Scientist: The target is HscB, an Fe-S protein assembly co-chaperone from Candidatus Neoehrlichia lotoris: MSENYFSLLQLNICFSIDLKLLEQNYITIQRAYHPDCFSSQSDKKLALEYISKINKAYQVLKSPLSRAEYILQLKNIKLSSYDDQCIIKEVFQVQESSTNLHNEILACIQNIENFFSKNDLYEAAKQTNKLKYLSKGKTYAAH

The starting binder is an antibody Fv: VH: EVQLVESGGGLVKPGGSLKLSCAASGFDFSSKSISWVRQTPEKRLEWVAMILNVGNPGYYPDSVKGRFTISRDNAKNTLYLQMSSLRSEDTAMYYCARRSDHDAFDYWGQGTLVTVSS VL: DIQMTQSPASQSASLGESVTITCLASQTIDDALAWYQQKPGKSPQLLIYAASNLADGVPSRFSGSGSGTKFSFKISSLQAEDFVSYYCQQSDGHPVTFGGGTKLEIK

Computed backbone of the complex, before any changes:
């Protein structure tokens, strides 16, 4: 089985993941591979290298935006330049006319989930880029 | 007394598969990392796989990566090497070797011979 | 990969003489070097770890020295059982690599 961020954290490839399970698996792995669990310097070095991979995987998977981008990367999905420019224009209009950007972000995350559940990867990619542009400079709660 | 006993070697044709075992006794197996090291007919020593004491991940040189899989069963004090897509250059005596706290191999088994020949 | 160059590949000597075997690392490995003895038909046995420390039960006629890239292994007052093969091994980097070996032969 090819290694990926989901498999490193003992999850199936899916946008809708159990975030409590993600954190539990992360903590369990961090404890098992802590350098203090190994006596030789070369084994400690390998354990630190593995922890670094686990940390990266956790950071990508815990955020809806980076999780969606990662799934699309695995599936080799990219938007055309035309469609991407259309998304940028849509976001600009939303930012000028909307008084509640937080609700627009939550709706976008829901749309991403719905399109992934239907295996509509190109529409999921459109919504993922929309989320990226809506979230520019913003922090939001994990999905 | 520390003992490492390899088994599972034999004659196999190119492209074939073979699974080696190493039975460990006389020490706390779960506290040590263990490697597979092979010696070619030209007497060159090559490290071919290592696994940390917690059982993941396995580590491999490029020459065997994707073809060999190391695993361990700490409940049975046993180390394994699953070899696939075997080539004539994989012909060697295969040793399991325990890693010391000083990064040397302080105990070696007697070896098991793998011959890959048409 | 860290290349270990061991020399000589073979050496002749007489009982009671001293010999020195050299390993050169392609990059610094500090003191992360081990020396092994291998008798015909047997697995390698650890003689020296961390460049200069004798493993338990190893006679004091064996010694090692060096750090960085150049390492030496010496046998003083050669005994009949010492005319076998010797290998160095670095453990500073992955993959772990061995020298090509030195076969010691009686004159």
């Amino acid at each position: 089985m090819s290694e990926n961020y989901f498999s490193l954290l003992q999850l199936n490839i899916c946008f809708s993941i159990d975030l409590k399970l993600l954190e539990q698996n992360y903590i369990t792995i961090q404890r098992a591979y802590h350098p203090d669990c190994f006596s030789s310097q070369s084994d400690k070095k390998l354990a630190l290298e593995y922890i670094s991979k686990i940390n990266k995987a956790y950071q990508v998977l815990k955020s809806p935006l980076s999780r969606a981008e990662y799934i699309l990367q695995l599936k080799n999905i990219k938007l055309s330049s035309y469609d991407d420019q259309c998304i940028i224009k849509e976001v600009f209009q939303v930012q000028e006319s909307s008084t509640n950007l937080h609700n627009e972000i939550l709706a976008c995350i829901q749309n991403i989930e719905n399109f992934f559940s239907k295996n509509d990867l190109y529409e999921a990619a459109k919504q993922t880029n929309k989320l990226k542009y809506l979230s520019k400079g913003k922090t939001y709660a994990a999905h | 007394e520390v003992q490492l006993v390899e088994s599972g070697g034999g004659l196999v044709k190119p492209g074939g598969s073979l699974k080696l075992s190493c039975a460990a006794s006389g020490f706390d197996f779960s506290s040590k990392s263990i490697s597979w090291v092979r010696q070619t007919p030209e007497k060159r020593l090559e490290w071919v796989a290592m696994i940390l004491n917690v059982g993941n991940p396995g580590y491999y040189p490029d020459s065997v990566k994707g073809r060999f899989t190391i695993s361990r069963d700490n409940a049975k004090n046993t180390l394994y090497l699953q070899m696939s897509s075997l080539r004539s250059e994989d012909t060697a005596m295969y040793y399991c070797a325990r890693r010391s706290d000083h990064d040397a191999f302080d105990y070696w088994g007697q070896g098991t011979l793998v011959t890959v020949s048409s | 990969d860290i290349q270990m160059t061991q020399s000589p590949a073979s050496q002749s000597a007489s009982l009671g003489e001293s010999v020195t075997i050299t390993c050169l690392a392609s990059q610094t490995i500090d003191d992360a070097l081990a020396w092994y003895q291998q008798k015909p038909g047997k697995s390698p046995q650890l003689l020296i770890y961390a460049a200069s420390n004798l493993a338990d039960g190893v006679p004091s006629r064996f010694s090692g020295s060096g750090s960085g890239t150049k390492f030496s292994f010496k046998i003083s007052s050669l005994q009949a059982e010492d005319f076998v093969s010797y290998y160095c091994q670095q453990s500073d980097g992955h993959p772990v690599t061995f020298g090509g070996g030195t076969k010691l032969e009686i004159k």

How does it sit?

Colleague: All structures and outcomes here are computed predictions, untested by experiment. Numbering is sequential along each chain; binder residues are marked heavy or light, and unmarked ones are the target's.

Heavy CDR2 covers a hydrophobic patch formed by Tyr33, Phe38, Leu46, Ala47 and Tyr50. Heavy CDR3 hydrogen-bonds to Ser39, Ser40 and Ser42, and heavy Ser33 to Asp43. Light His94 rests against Leu46.

Scientist: What does heavy Ser33Arg + Pro57Ala + Asp101Glu + Asp103Asn do? The proline touches Tyr50; the others bond to Asp43 and the serines.

Colleague: Predicted binding is greatly reduced, and no reliable pose emerges. Disturbing several hydrogen bonds together may be responsible.

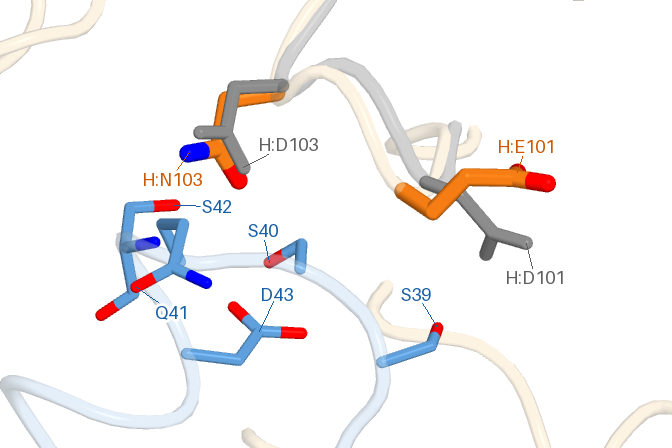
Heavy Asp103Asn and Asp101Glu overlaid on the earlier pose near Ser39, Ser40 and Ser42, with old side chains gray, new ones orange and target residues blue. The close-ups each come from a single predicted structure, whose polar contacts are dashed; the text follows the consensus of the predictions, so the two can differ.

Scientist: And heavy Leu52Arg + Pro57Ile + Arg99Gln + Ser100His? The leucine and proline lie on the patch, the arginine bonds to Ser42, and the serine grazes Ser40.

Colleague: This mutant is far inferior by the score, with uncertain placement. Burying a charge in the patch is one possible cause.

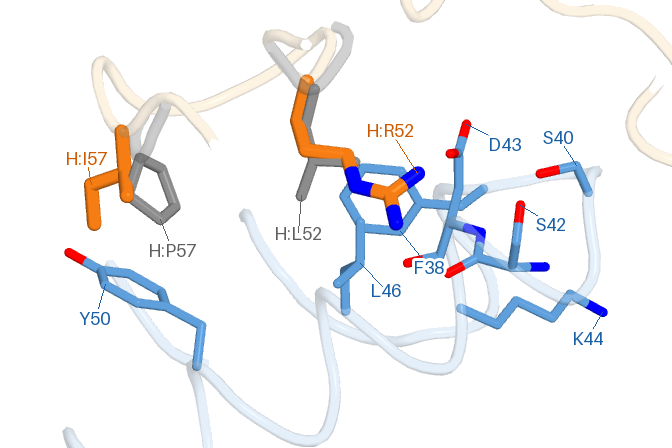
Heavy Leu52Arg and Pro57Ile overlaid on the earlier pose near Phe38, Asp43 and Tyr50.

Scientist: Heavy Tyr59 packs against Leu46 and bonds to its backbone, while heavy Asp103 bonds to Ser40 and Ser42. What about heavy Tyr59Ser + Asp103Arg?

Colleague: It is expected to be a much weaker binder, and its pose is unresolved. Serine probably falls short of Leu46, and arginine cannot replace a hydrogen-bond acceptor.

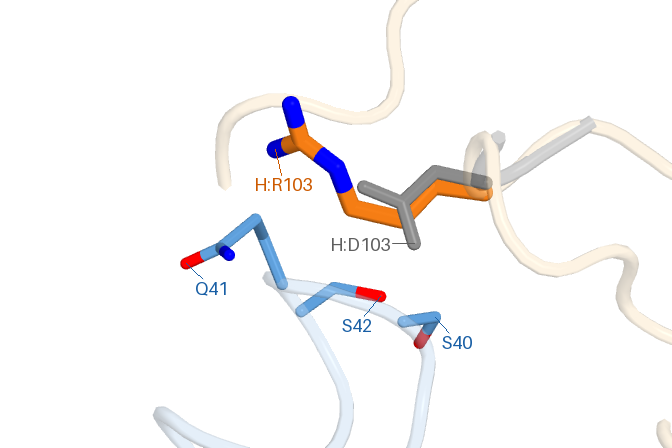
Heavy Asp103Arg overlaid on the earlier pose near Ser40, Gln41 and Ser42.

Scientist: And heavy Asp103Asn alone, at those same serines?

Colleague: Predicted binding is reduced. There is no dependable pose, but asparagine is similar in size, suggesting that the serines prefer a charged acceptor.

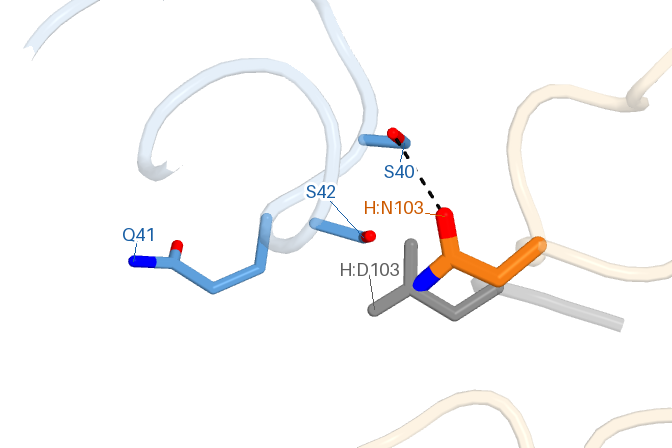
Heavy Asp103Asn beside Ser40, Gln41 and Ser42.

Scientist: How about heavy Leu52Tyr + Asn56Gly? The leucine sits amid the patch, and the asparagine's backbone bonds to Tyr33.

Colleague: That is inferior by the score and cannot be placed confidently. Tyrosine may crowd the patch, or glycine may loosen the loop.

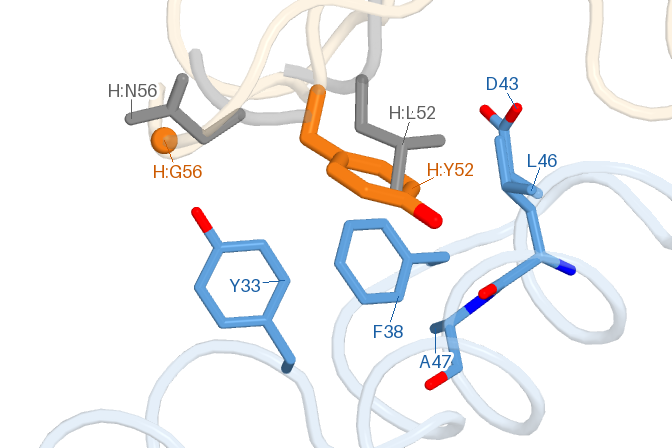
Heavy Leu52Tyr and Asn56Gly with Tyr33, Phe38 and Leu46.

Scientist: What about heavy Pro57Tyr, where proline rests on Tyr50?

Colleague: Predicted binding is improved, making this the running best. Tyrosine keeps the Tyr50 contact and hydrogen-bonds to Glu3 and Lys53. Elsewhere, heavy Arg99 gains a salt bridge to Asp43, and the heavy Val54 backbone bonds to Tyr33. The ring probably suits this spot because it packs while carrying a hydroxyl out to charged residues that proline cannot reach.

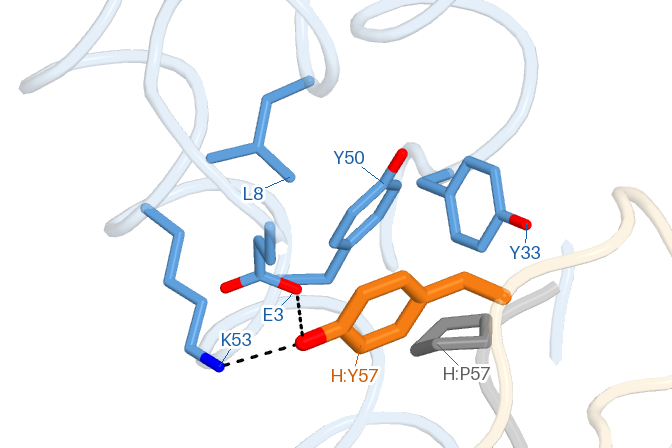
Heavy Pro57Tyr with Glu3, Tyr50 and Lys53.

Scientist: Heavy Asn53 touches Phe38, and heavy Arg99 holds Ser42 and Asp43. What does heavy Asn53Ile + Arg99Lys do?

Colleague: Predicted binding is essentially unchanged, so the pair is set aside. Both replacements keep the same partners, with lysine apparently supplying the charge that Asp43 needs.

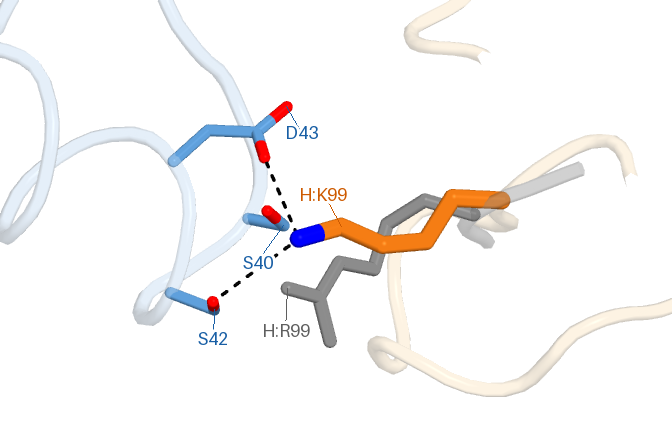
Heavy Arg99Lys with Ser40, Ser42 and Asp43.

Scientist: And heavy Met50Ile + Asn53Glu + Val54Ile + Tyr57Arg? The methionine skims Leu46, the asparagine and valine touch Phe38, and the tyrosine bridges Glu3 and Lys53.

Colleague: A weaker binder is expected. Arginine forms a salt bridge with Glu3 but lies near Lys53, while glutamate approaches Asp43. Those repulsions may outweigh the new bridge.

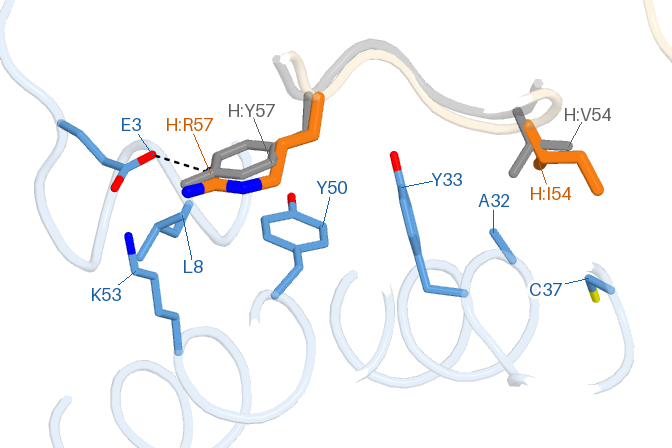
Heavy Tyr57Arg and Val54Ile with Glu3, Ala32, Cys37 and Lys53.

Scientist: What of heavy Ile34Met + Val54Asn + Arg99Lys + light His94Ser? The isoleucine has no stable contact; valine meets Tyr33 and Phe38, arginine Ser42 and Asp43, and histidine Leu46.

Colleague: This mutant is superior by the score, and all four edits join the running best. Heavy Asn54 bonds to the Ala32 backbone, heavy Lys99 keeps both partners and packs against Asp43, and light Ser94 only brushes Leu46. The heavy Tyr57 backbone also bonds to Tyr33. The added hydrogen bonds may help, but no single edit can take the credit.

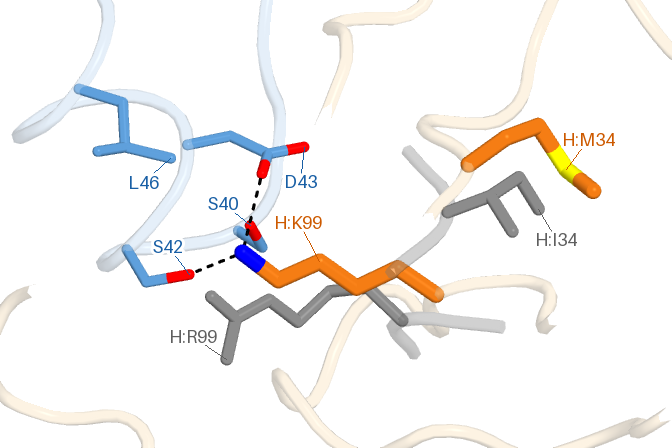
Heavy Arg99Lys and Ile34Met with Ser42, Asp43 and Leu46.

Scientist: Heavy His102 makes no lasting target contact. Does heavy His102Asp matter?

Colleague: Predicted binding stays about level, and the running best stands. Aspartate finds no partner either, which probably explains it.

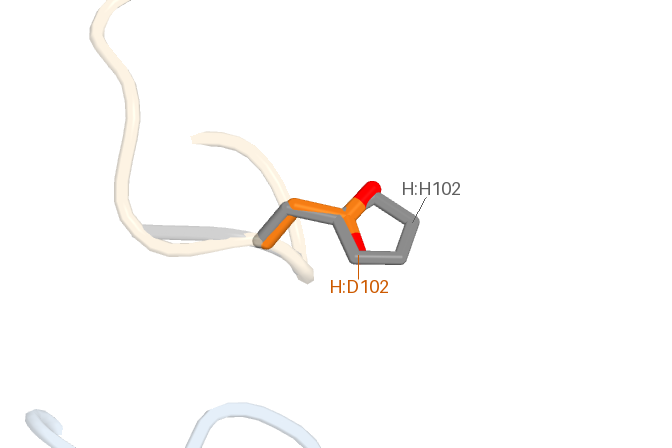
Heavy His102Asp, with no target residue near enough to draw.

Scientist: Consider heavy Leu52Val + Tyr59Phe + Ser100Arg + light Asp92Asn. The old residues respectively cover the patch, bond to Leu46, graze Ser40 and form a salt bridge with Lys45.

Colleague: Predicted binding is sharply reduced. The pose shifts, valine touches only Tyr33 and Tyr50, and heavy Ser33 releases Asp43. The Leu46 hydrogen bond and Lys45 bridge disappear too. Removing bulk, a hydroxyl and a charge together probably unseats the binder.

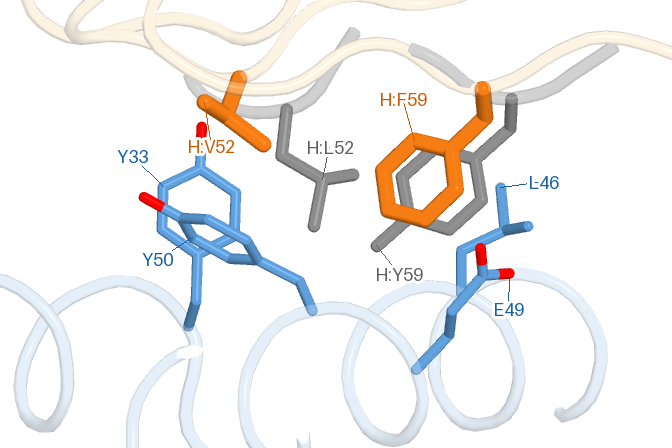
Heavy Leu52Val and Tyr59Phe near Tyr33, Leu46 and Tyr50, with the old binder overlaid on the new pose.

Scientist: And heavy Asn56Asp + Tyr59Asp, at positions bonding to Tyr33 and Leu46?

Colleague: By the score, it is inferior. Heavy Asp56 adds contacts with Tyr33 and Tyr50, but heavy Asp59 misses the Leu46 backbone, and heavy Tyr57 loses Glu3. Aspartate seems too short and polar to replace the tyrosine.

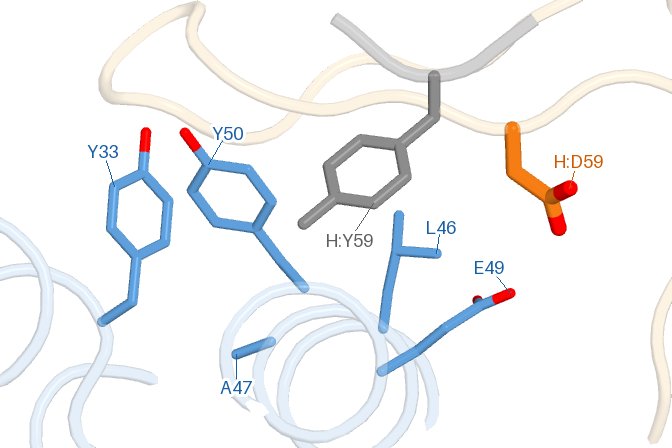
Heavy Tyr59Asp with Leu46, Glu49 and Tyr50.

Scientist: What about heavy Lys32Tyr? The lysine has no consistent target partner.

Colleague: Predicted binding is roughly unchanged, and the edit is dropped. Tyrosine also stays clear, suggesting a peripheral position, although heavy Asp103 loses a bond to Ser42.

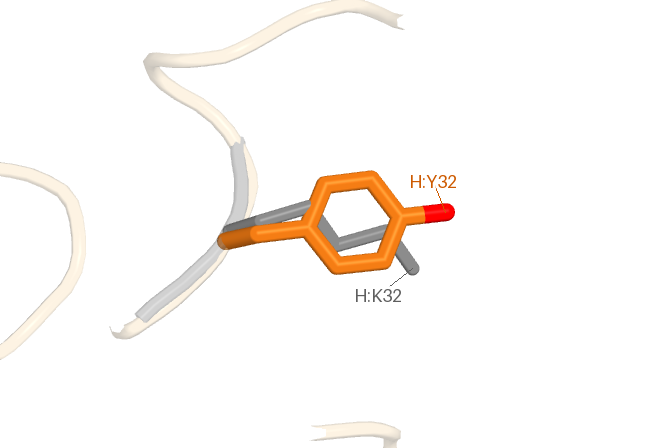
Heavy Lys32Tyr, with no target residue within drawing range.

Scientist: How does heavy Leu52Asp + Asn56Phe + Tyr59Lys + light Ser94Asn fare? The leucine spans the patch, the asparagine bonds to Tyr33, the tyrosine holds Leu46, and the serine skims it.

Colleague: It is far inferior by the score, with no trustworthy pose. Charges facing the hydrophobic surface are a plausible cause.

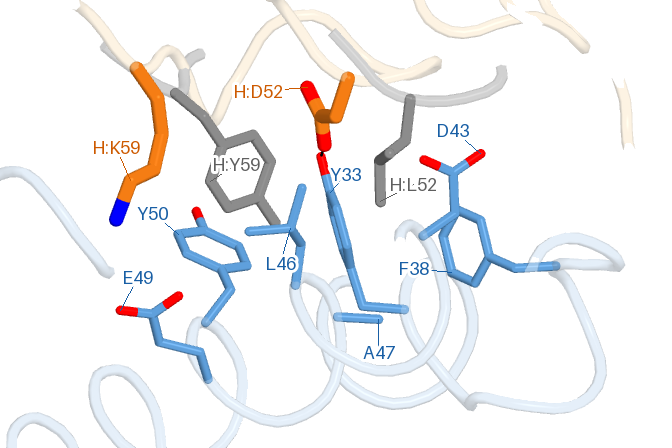
Heavy Leu52Asp and Tyr59Lys with Phe38, Asp43 and Leu46.

Scientist: And heavy Leu52Glu + Asp101Arg, changing that leucine and the aspartate bonded to Ser39?

Colleague: Much weaker binding is expected. The placement is uncertain, but glutamate could repel Asp43, and arginine could forfeit the Ser39 bond.

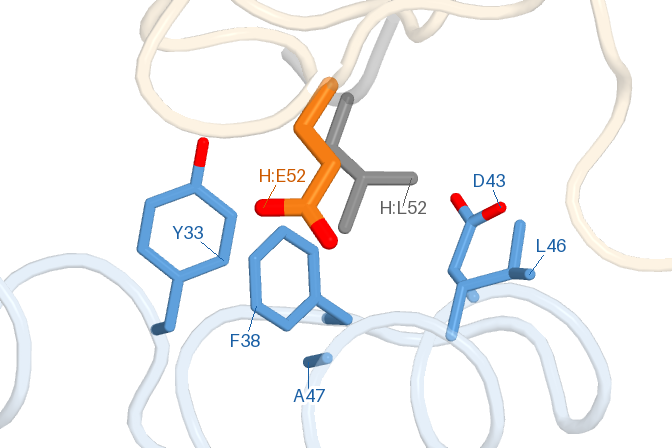
Heavy Leu52Glu overlaid on the earlier pose near Tyr33, Phe38 and Asp43.

Scientist: What about heavy Leu52Phe alone? Leucine now touches Tyr33, Phe38, Asp43, Leu46 and Ala47.

Colleague: Predicted binding is reduced. Phenylalanine touches the same residues, but heavy Asn53 and heavy Asn54 lose Phe38, and heavy Tyr57 loses its bond to Tyr33. The larger ring seems to displace its neighbours.

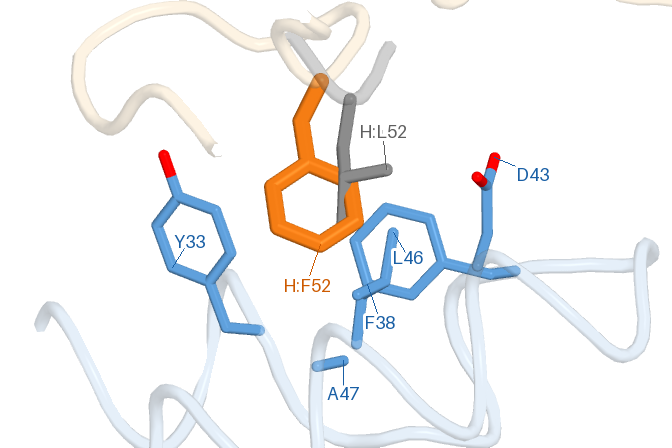
Heavy Leu52Phe with Tyr33, Phe38, Leu46 and Ala47.

Scientist: And heavy Asn53Ile + His102Asp? The asparagine lies against Phe38, and the histidine has no regular contact.

Colleague: This is expected to be a stronger binder and becomes the running best. Isoleucine keeps Phe38 and aspartate remains unpaired, while heavy Asn54 loses Phe38 and heavy Asp103 a bond to Ser42. A nonpolar side chain may suit Phe38 better, but both edits appear in earlier neutral mutants, and the contacts do not explain the gain.

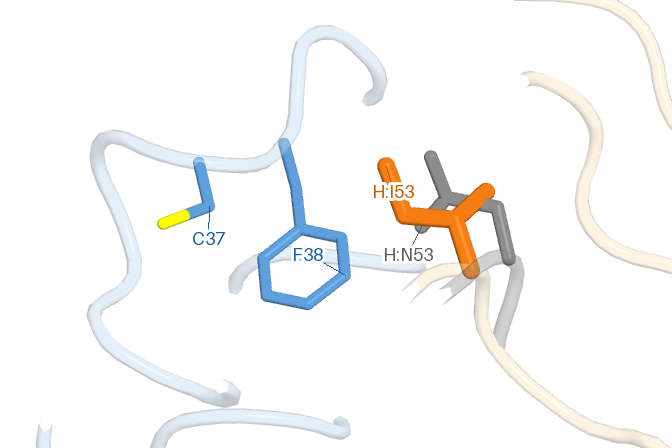
Heavy Asn53Ile beside Cys37 and Phe38.

Scientist: Which design is best overall?

Colleague: The one carrying heavy Ile34Met + Asn53Ile + Val54Asn + Pro57Tyr + Arg99Lys + His102Asp + light His94Ser. It is far superior to the start by the score, with a confidently predicted interface: VH: EVQLVESGGGLVKPGGSLKLSCAASGFDFSSKSMSWVRQTPEKRLEWVAMILINGNYGYYPDSVKGRFTISRDNAKNTLYLQMSSLRSEDTAMYYCARKSDDDAFDYWGQGTLVTVSS VL: DIQMTQSPASQSASLGESVTITCLASQTIDDALAWYQQKPGKSPQLLIYAASNLADGVPSRFSGSGSGTKFSFKISSLQAEDFVSYYCQQSDGSPVTFGGGTKLEIK

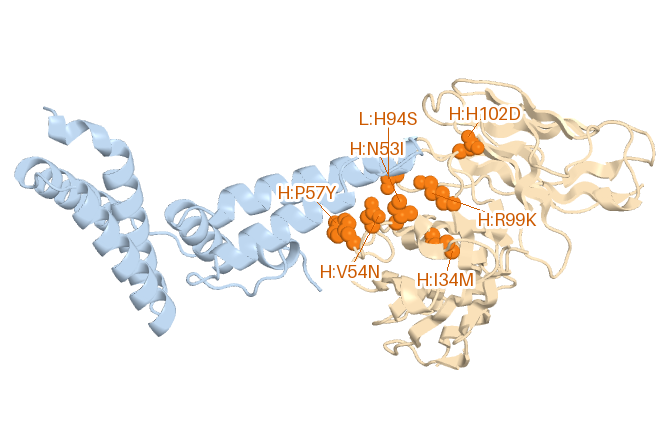
The final complex, with the target pale blue, the binder pale orange and side chains differing from the start as orange spheres.

Scientist: So what does this target want?

Colleague: The predictions favor closely fitted hydrophobic packing bordered by hydrogen bonds. At the centre they prefer heavy Leu52, with heavy Ile53 against Phe38 and heavy Asn54 reaching the Ala32 backbone. They favor rings bearing hydroxyls nearby: heavy Tyr59 at Leu46, and heavy Tyr57, the only gain traced to a single edit, at Tyr50, Glu3 and Lys53.

On the polar side, they favor heavy Asp101 and heavy Asp103 as acceptors for the serines, with small heavy Ser33 and a positive residue at heavy position 99 facing Asp43.

They argue against enlarging heavy Leu52 or neutralizing heavy Asp103. Shrinking or charging that leucine, removing the heavy Tyr59 hydroxyl and placing arginine beside Lys53 also look unfavorable, though that evidence comes only from combined edits.